# Design review: a nanobody against a bacterial GIY-YIG domain-containing protein

Target sequence: MYYVYLLENQDDRSWYIGYSANLKQRVERHQKGDGARTTSRKQNWELIYYEAYKDEQDAKGRERFLKSGSGRKYLKKQLAHHLSSESLTL

Starting nanobody, numbered sequentially rather than by an antibody scheme: QVQLVESGGGMVQPGGSLRLSCAASGFTSINDHDSWVRRAPGKGPEWVSTISGSGKYTYYADSVKGRFTISRDNAKNTLYLQMNSLKPEDTALYYCARDAIWSDDGPEYAHWGQGTQVTVSS

Predicted structure:
Amino acid sequence: MYYVYLLENQDDRSWYIGYSANLKQRVERHQKGDGARTTSRKQNWELIYYEAYKDEQDAKGRERFLKSGSGRKYLKKQLAHHLSSESLTL
Amino acid sequence: QVQLVESGGGMVQPGGSLRLSCAASGFTSINDHDSWVRRAPGKGPEWVSTISGSGKYTYYADSVKGRFTISRDNAKNTLYLQMNSLKPEDTALYYCARDAIWSDDGPEYAHWGQGTQVTVSS
């Protein structure tokens, strides 16, 4: 299985979208600051959404979509209740 | 609808300073991280700086650290970039961009302004 995932930073509420065949290991690396070079100093990431695909190319295509403007509209709608509860803590 | 309008560009000599502004209209969402991105002649977009929606967290590209300062005024819904010690290499069209999502490929943005030109030459 191939995973497309969304991390939310608990400090600054930034979003990171990635792809991995091993979601658990990848999330642990991000939480230690060993994730991507653009996030290497950030910690306190939370997995808030993922999709699983049997085919790797389908997962890669979905990753590109979710990073687009249309993909963000989709995610904000999918996660509407999560995002509403967070406005109380900012 | 989100609209972003940059201003404050111009021509300066090396070592000079400029302050860019970005007026935003539309609503602010939970993940409103704002960024400055530049495009030099003949090159693709280069990320410059990002600020969190609250203004508490700021991030800079290595090429501008110590010279540029990002800030925002949420009461005016305005983003700023103070650029000091300007170099010819800073010559570019500067865009403000909203709603960054990070990835291994760098940031992606949902909304872009039209850009303001900065030219640094003697």
């Amino acid at each position: 299985m191939y995973y497309v995932y969304l991390l939310e930073n608990q400090d600054d509420r930034s979003w990171y979208i990635g792809y991995s065949a091993n979601l658990k290991q990848r999330v642990e690396r991000h939480q230690k600051g060993d994730g991507a070079r653009t996030t290497s100093r950030k910690q306190n990431w939370e997995l808030i959404y993922y999709e699983a695909y049997k085919d790797e190319q389908d997962a890669k295509g979905r990753e590109r979509f979710l990073k687009s403007g249309s993909g963000r509209k989709y995610l904000k709608k999918q996660l509407a209740h999560h995002l509403s509860s967070e406005s109380l803590t900012l | 609808q989100v609209q972003l309008v940059e201003s404050g560009g111009g021509m300066v000599q090396p070592g000079g300073s400029l302050r860019l502004s970005c007026a935003a209209s539309g609503f602010t969402s939970i993940n409103d991280h704002d960024s400055w991105v530049r495009r030099a002649p003949g090159k693709g977009p280069e990320w410059v700086s990002t600020i969190s929606g609250s203004g508490k967290y700021t991030y800079y590209a290595d090429s501008v650290k110590g010279r540029f300062t990002i800030s925002r005024d949420n009461a005016k819904n305005t983003l700023y970039l103070q650029m000091n010690s300007l170099k010819p290499e800073d010559t570019a069209l500067y865009y403000c961009a909203r709603d960054a999502i990070w990835s291994d490929d760098g940031p992606e943005y949902a909304h872009w302004g039209q850009g303001t030109q900065v030219t640094v030459s003697s």

All structures and effects on binding here are computed predictions, plausible estimates rather than measurements.

## Trial 1: p.Asn31His

Binder Asn31, in CDR1, only grazes target Glu8, Arg13, Trp15 and Leu83. With histidine the design ranks far better and becomes the parent sequence.

His31 rests against target Arg13 and Leu83 and hydrogen-bonds to Glu86 and the Arg13 backbone. Binder Asp32 also gains a salt bridge to target Lys76. The larger polar side chain may help seat CDR1, at least in this background.

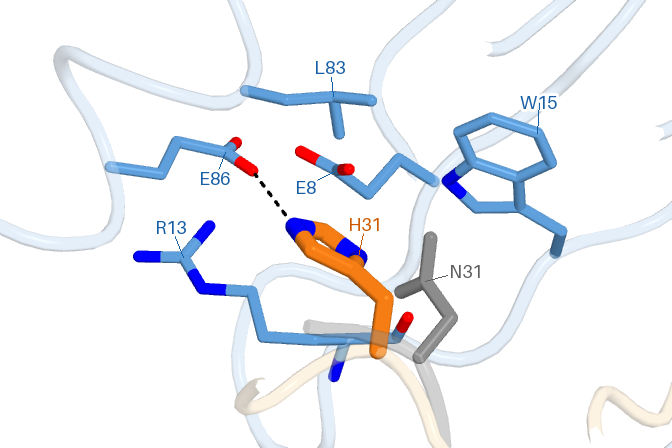
Binder p.Asn31His, old side chain gray and new orange, with target Arg13, Leu83 and Glu86 in blue. Here and below, any dashes link polar atoms that lie close in one sampled model; the discussion ignores those that don't recur across predictions.

## Trial 2: p.Asp32His + p.Ser103Arg + p.Asp104Gly

Binder Asp32 pairs with target Lys76. In CDR3, the Ser103 backbone hydrogen-bonds to target Thr38, while Asp104 engages target Tyr16 and Arg26.

The combination ranks far worse and cannot be placed reliably on the target. Removing two salt-bridging acids is a plausible cause, though no change is isolated.

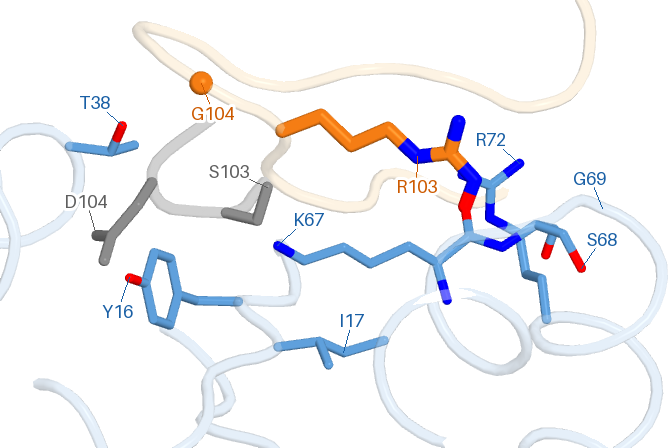
Binder p.Ser103Arg + p.Asp104Gly with target Tyr16, Thr38 and Lys67.

## Trial 3: p.His31Leu + p.Ala100Phe + p.Ala110Glu

Binder His31 contacts target Arg13, Leu83 and Glu86. Both CDR3 alanines meet target Arg72, Ala100 only faintly.

These changes are predicted to be strongly deleterious. No dependable binding geometry emerges, so contacts cannot explain why.

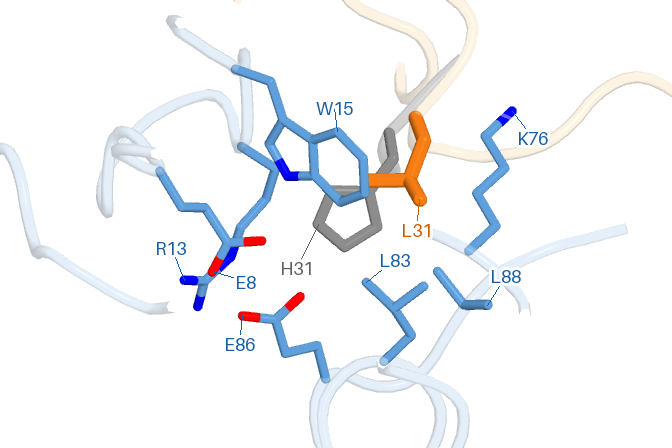
Binder p.His31Leu with target Arg13, Leu83 and Glu86.

## Trial 4: p.Ser29Leu

Binder Ser29, in CDR1, has no consistent target contact. Leucine ranks worse.

It reaches target Lys76, but binder His31 loses its hydrogen bond to target Glu86, and binder Ile101 loses contact with target Lys67. These losses may outweigh the gain.

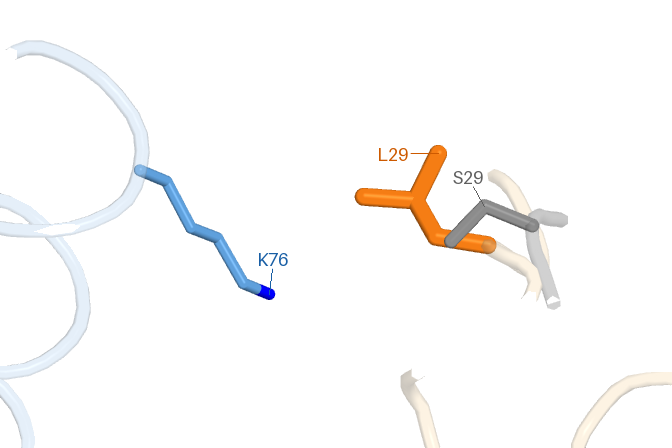
Binder p.Ser29Leu with target Lys76.

## Trial 5: p.Ser54Asp + p.Glu108Tyr + p.Tyr109Phe

Binder Ser54, in CDR2, makes no lasting contact. In CDR3, Glu108 skims target Lys67, Ser68 and Arg72, and Tyr109 brushes that same arginine. The set is predicted to be beneficial, and all three changes enter the parent sequence.

Tyr108 lies against target Lys67, and binder Ser103 gains a hydrogen bond to the target Ile17 backbone. Asp54 and Phe109 add no contacts. An aromatic ring suits lysine's long side chain, but credit cannot go to any one change.

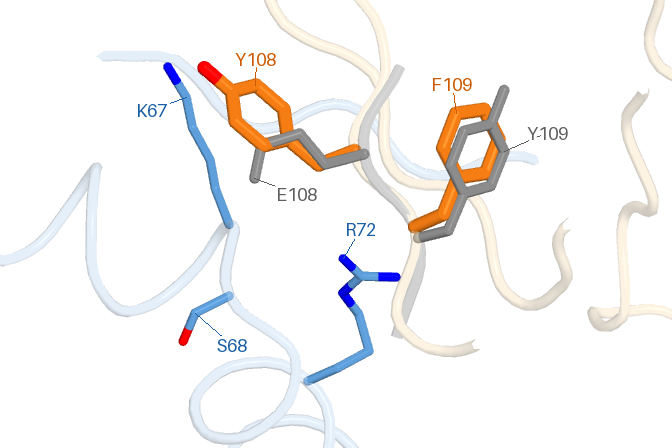
Binder p.Glu108Tyr + p.Tyr109Phe with target Lys67, Ser68 and Arg72.

## Trial 6: p.His31Leu + p.Ala100Tyr + p.Trp102His

Binder His31 contacts target Arg13, Leu83 and Glu86, and binder Ala100 grazes target Arg72. CDR3's Trp102 pairs backbone to backbone with target strand residues Trp15 and Ile17, and leans on Tyr16 and Thr38.

The variant ranks far worse. His102 keeps the pairing and touches more target residues, including Lys42, while Tyr100 adds nothing. Leu31 retains only target Leu83, and binder Ser103 loses its bond to target Ile17. The lost hydrogen bonds may matter more than the extra contacts.

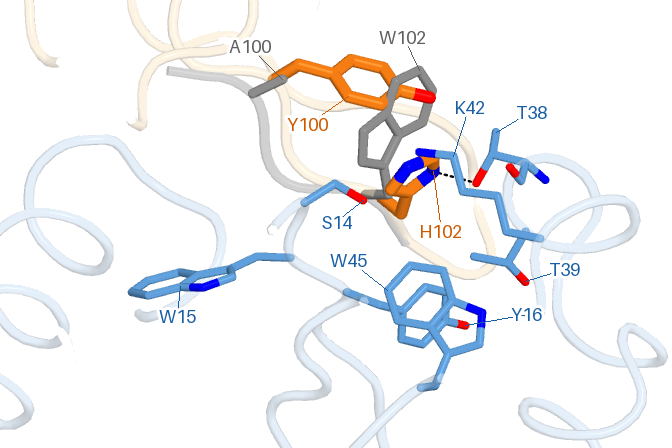
Binder p.Ala100Tyr + p.Trp102His with target Trp15, Tyr16, Thr38 and Lys42.

## Trial 7: p.Tyr57Glu

Binder Tyr57, in CDR2, lies against target loop residues Asp11 and Asp12. Glutamate is predicted to be deleterious.

Only the Asp12 contact survives. Losing the broad ring probably hurts, and placing an acid beside two others may add repulsion.

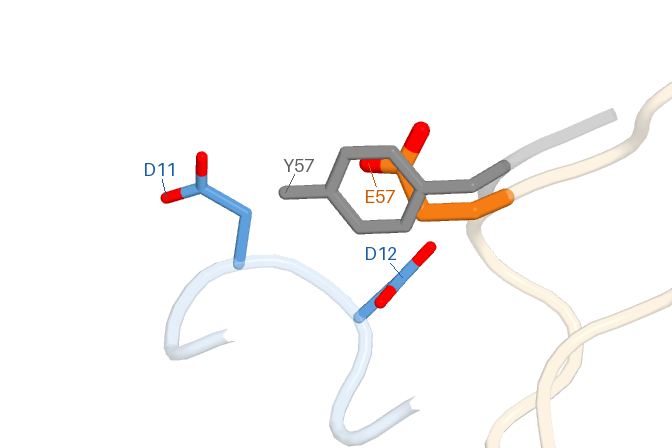
Binder p.Tyr57Glu with target Asp11 and Asp12.

## Trial 8: p.Tyr57Ser

The same binder tyrosine, covering target Asp11 and Asp12, becomes a small, uncharged residue. This ranks worse than the parent sequence.

Ser57 hardly reaches Asp12, and binder Ile30 loses contact with target Arg13. Since serine adds no charge, the missing ring is the likelier common cause.

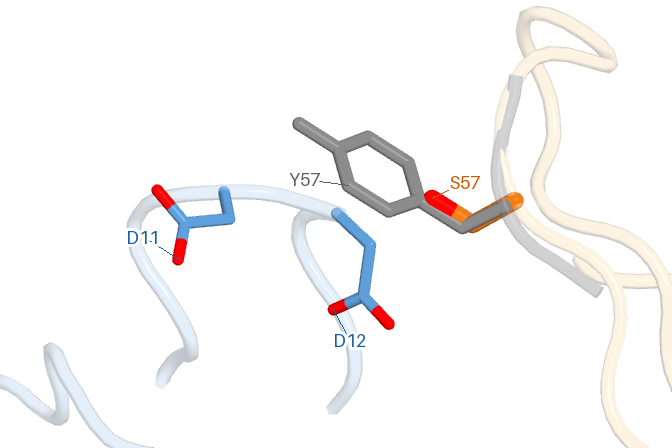
Binder p.Tyr57Ser with target Asp11 and Asp12.

## Trial 9: p.Ile101Tyr

Binder Ile101, in CDR3, nestles among target Trp15, Ile17 and Arg72. The change ranks far worse.

Tyr101 keeps those partners and adds hydrogen bonds to the target backbone at Lys67 and Ser68. The contacts do not explain the drop, though the site may prefer a compact, nonpolar side chain.

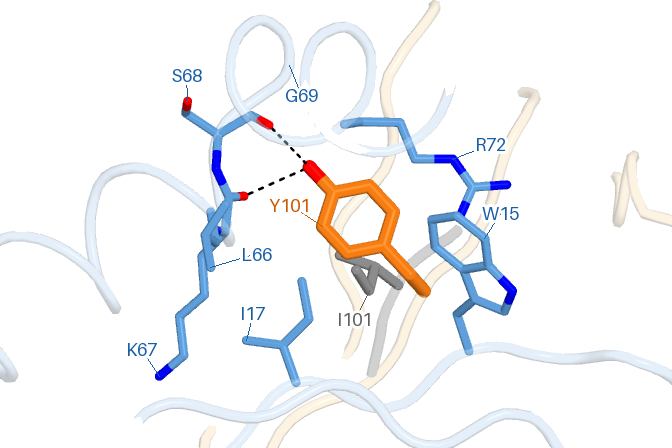
Binder p.Ile101Tyr with target Trp15, Ile17, Lys67, Ser68 and Arg72.

## Trial 10: p.Asp99Lys

Binder Asp99, in CDR3, forms salt bridges with target helix residues Arg72 and Lys76. Reversing its charge is predicted to be strongly deleterious.

A backbone hydrogen bond to Arg72 persists, but both bridges vanish and Lys99 sits near target Lys76. Attraction presumably turns into repulsion.

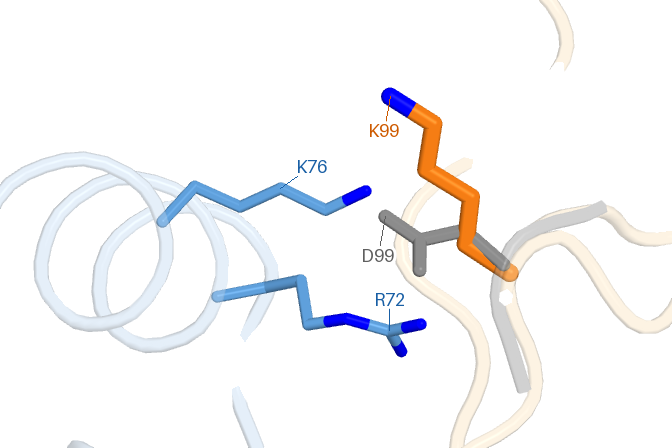
Binder p.Asp99Lys with target Arg72 and Lys76.

## Trial 11: p.Ser29Val + p.Trp102Gln + p.Ser103Leu

Binder Ser29 has no stable partner, Trp102 pairs with the target strand, and Ser103 hydrogen-bonds to target Ile17, Thr38 and Lys67.

Together the changes rank far worse, leaving the nanobody's placement uncertain. Losing both the ring and the neighbouring hydroxyl may unseat CDR3, but their effects cannot be separated.

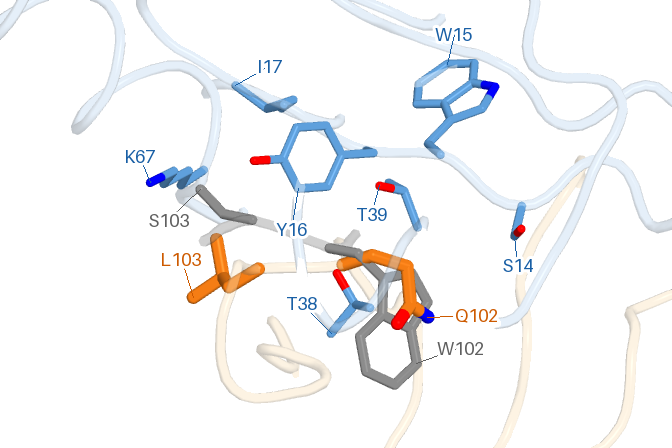
Binder p.Trp102Gln + p.Ser103Leu with target Trp15, Ile17, Thr38 and Lys67.

## Trial 12: p.Tyr57Phe

Binder Tyr57, against target Asp11 and Asp12, gives up only its hydroxyl. The change is predicted to be neutral, and the parent sequence keeps tyrosine.

Phe57 preserves both contacts, suggesting that the ring is what counts. Binder Asp99 loses its bridge to target Arg72 without evident cost.

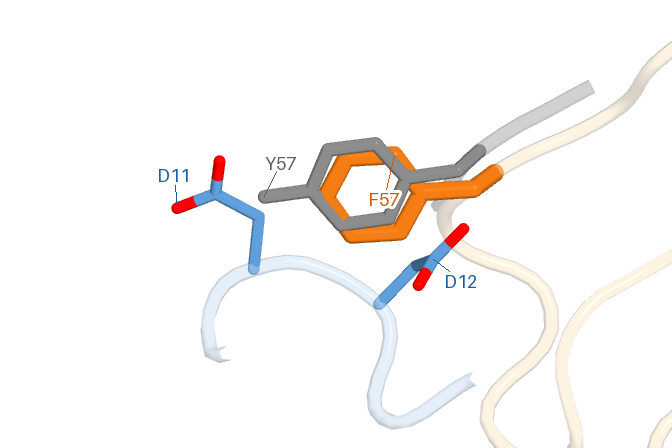
Binder p.Tyr57Phe with target Asp11 and Asp12.

## Trial 13: p.Ser103Gln

Binder Ser103 hydrogen-bonds to target Thr38, Lys67 and the Ile17 backbone. Glutamine here ranks far worse.

Gln103 keeps only the Ile17 bond of these. Binder Asp104 gains bonds to target Thr38, but binder Trp102 loses its backbone pairing with target Trp15 and Ile17. The longer side chain seems to push CDR3 off the strand.

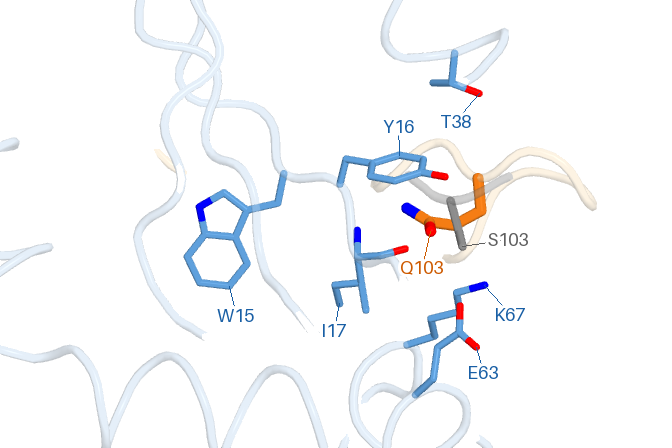
Binder p.Ser103Gln with target Trp15, Tyr16, Ile17, Thr38 and Lys67.

## Trial 14: p.Asp54Phe + p.Ile101Gln + p.Tyr108Asp

Binder Asp54 has no regular contact. Binder Ile101 meets target Trp15, Ile17 and Arg72, and binder Tyr108 meets target Lys67.

The trio is predicted to be strongly deleterious and yields no trustworthy complex. A polar residue in Ile101's largely hydrophobic site is one possible cause.

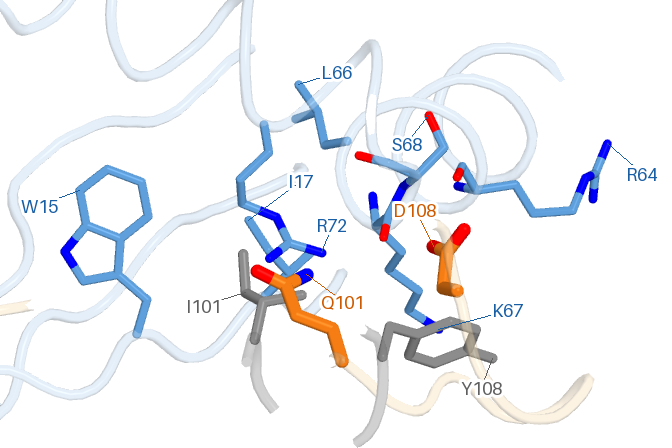
Binder p.Ile101Gln + p.Tyr108Asp, overlaid on the parent sequence's pose, with target Trp15, Ile17, Lys67 and Arg72.

## Trial 15: p.His31Asn

Binder His31, touching target Arg13 and Leu83 and bonded to Glu86, reverts to the starting residue. The design ranks about the same, and histidine stays.

Asn31 makes only glancing contacts and lacks the Glu86 bond. The contacts do not explain the contrast with trial 1. Perhaps the changes from trial 5 reduce the reliance on histidine.

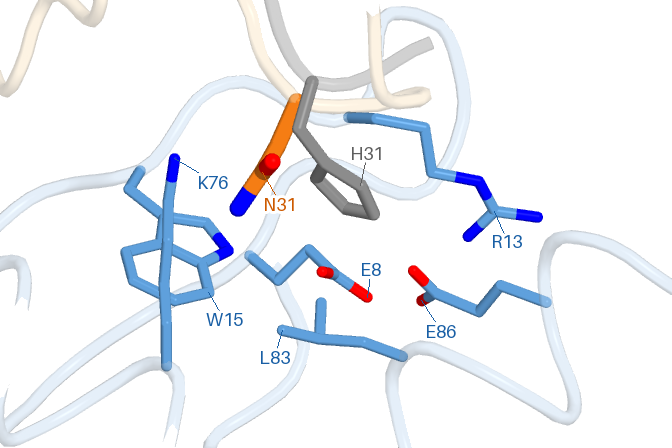
Binder p.His31Asn with target Arg13, Trp15, Leu83 and Glu86.

## Trial 16: p.His31Asn + p.Ala100Val + p.Tyr108Thr

The same reversion accompanies changes at binder Ala100, which brushes target Arg72, and binder Tyr108, which rests on target Lys67. This combination ranks worse.

Asn31 and Val100 scarcely reach the target. Thr108 still touches Lys67 and bonds to its backbone, but binder Ser103 loses its bond to target Ile17. As the reversion alone is neutral, the CDR3 changes probably contribute, singly or in combination.

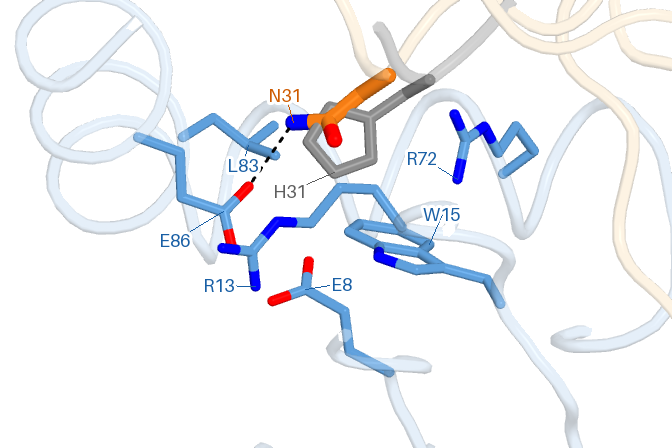
Binder p.His31Asn with target Arg13, Arg72, Leu83 and Glu86.

## The resulting design

The best design carries p.Asn31His + p.Ser54Asp + p.Glu108Tyr + p.Tyr109Phe. It ranks far better than the start, and its interface is predicted with moderate confidence.

Final sequence: QVQLVESGGGMVQPGGSLRLSCAASGFTSIHDHDSWVRRAPGKGPEWVSTISGDGKYTYYADSVKGRFTISRDNAKNTLYLQMNSLKPEDTALYYCARDAIWSDDGPYFAHWGQGTQVTVSS

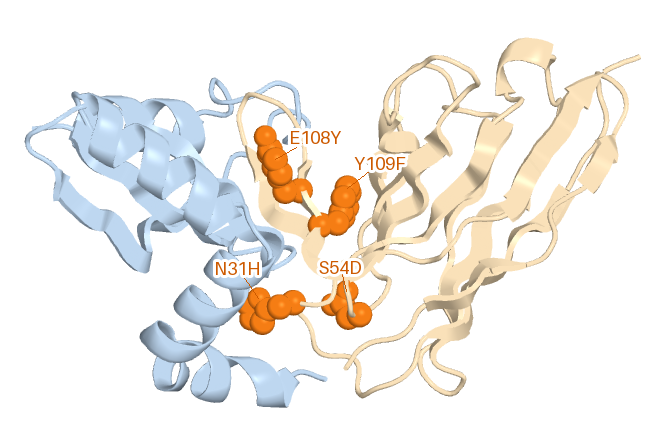
The whole final complex, target pale blue and binder pale orange, with side chains that differ from the start as orange spheres.

## What this target wants

The predictions favor a CDR3 whose backbone pairs with the target strand at Trp15 and Ile17. On the binder, that goes with compact, hydrophobic Ile101, small, polar Ser103 and probably Trp102, which is changed only in combinations. Around this core, binder acids meet target bases: Asp99 with Arg72 and Lys76, Asp104 with Arg26, and Asp105 with Lys67. Of these acids, only Asp99 is tested alone.

At the target's Asp11–Asp12 loop, the predictions favor an aromatic ring at binder position 57, alongside the untested His33 and Tyr59. Binder Tyr108 is worth keeping with its companions Asp54 and Phe109. His31 helps greatly in the starting background but appears dispensable once those three are present.

Changes to avoid, on the same predicted evidence, are a positive charge at binder position 99, bulkier residues at 101 or 103, loss of the ring at 57 and leucine at 29. Additional contacts alone are a poor guide to how a design ranks.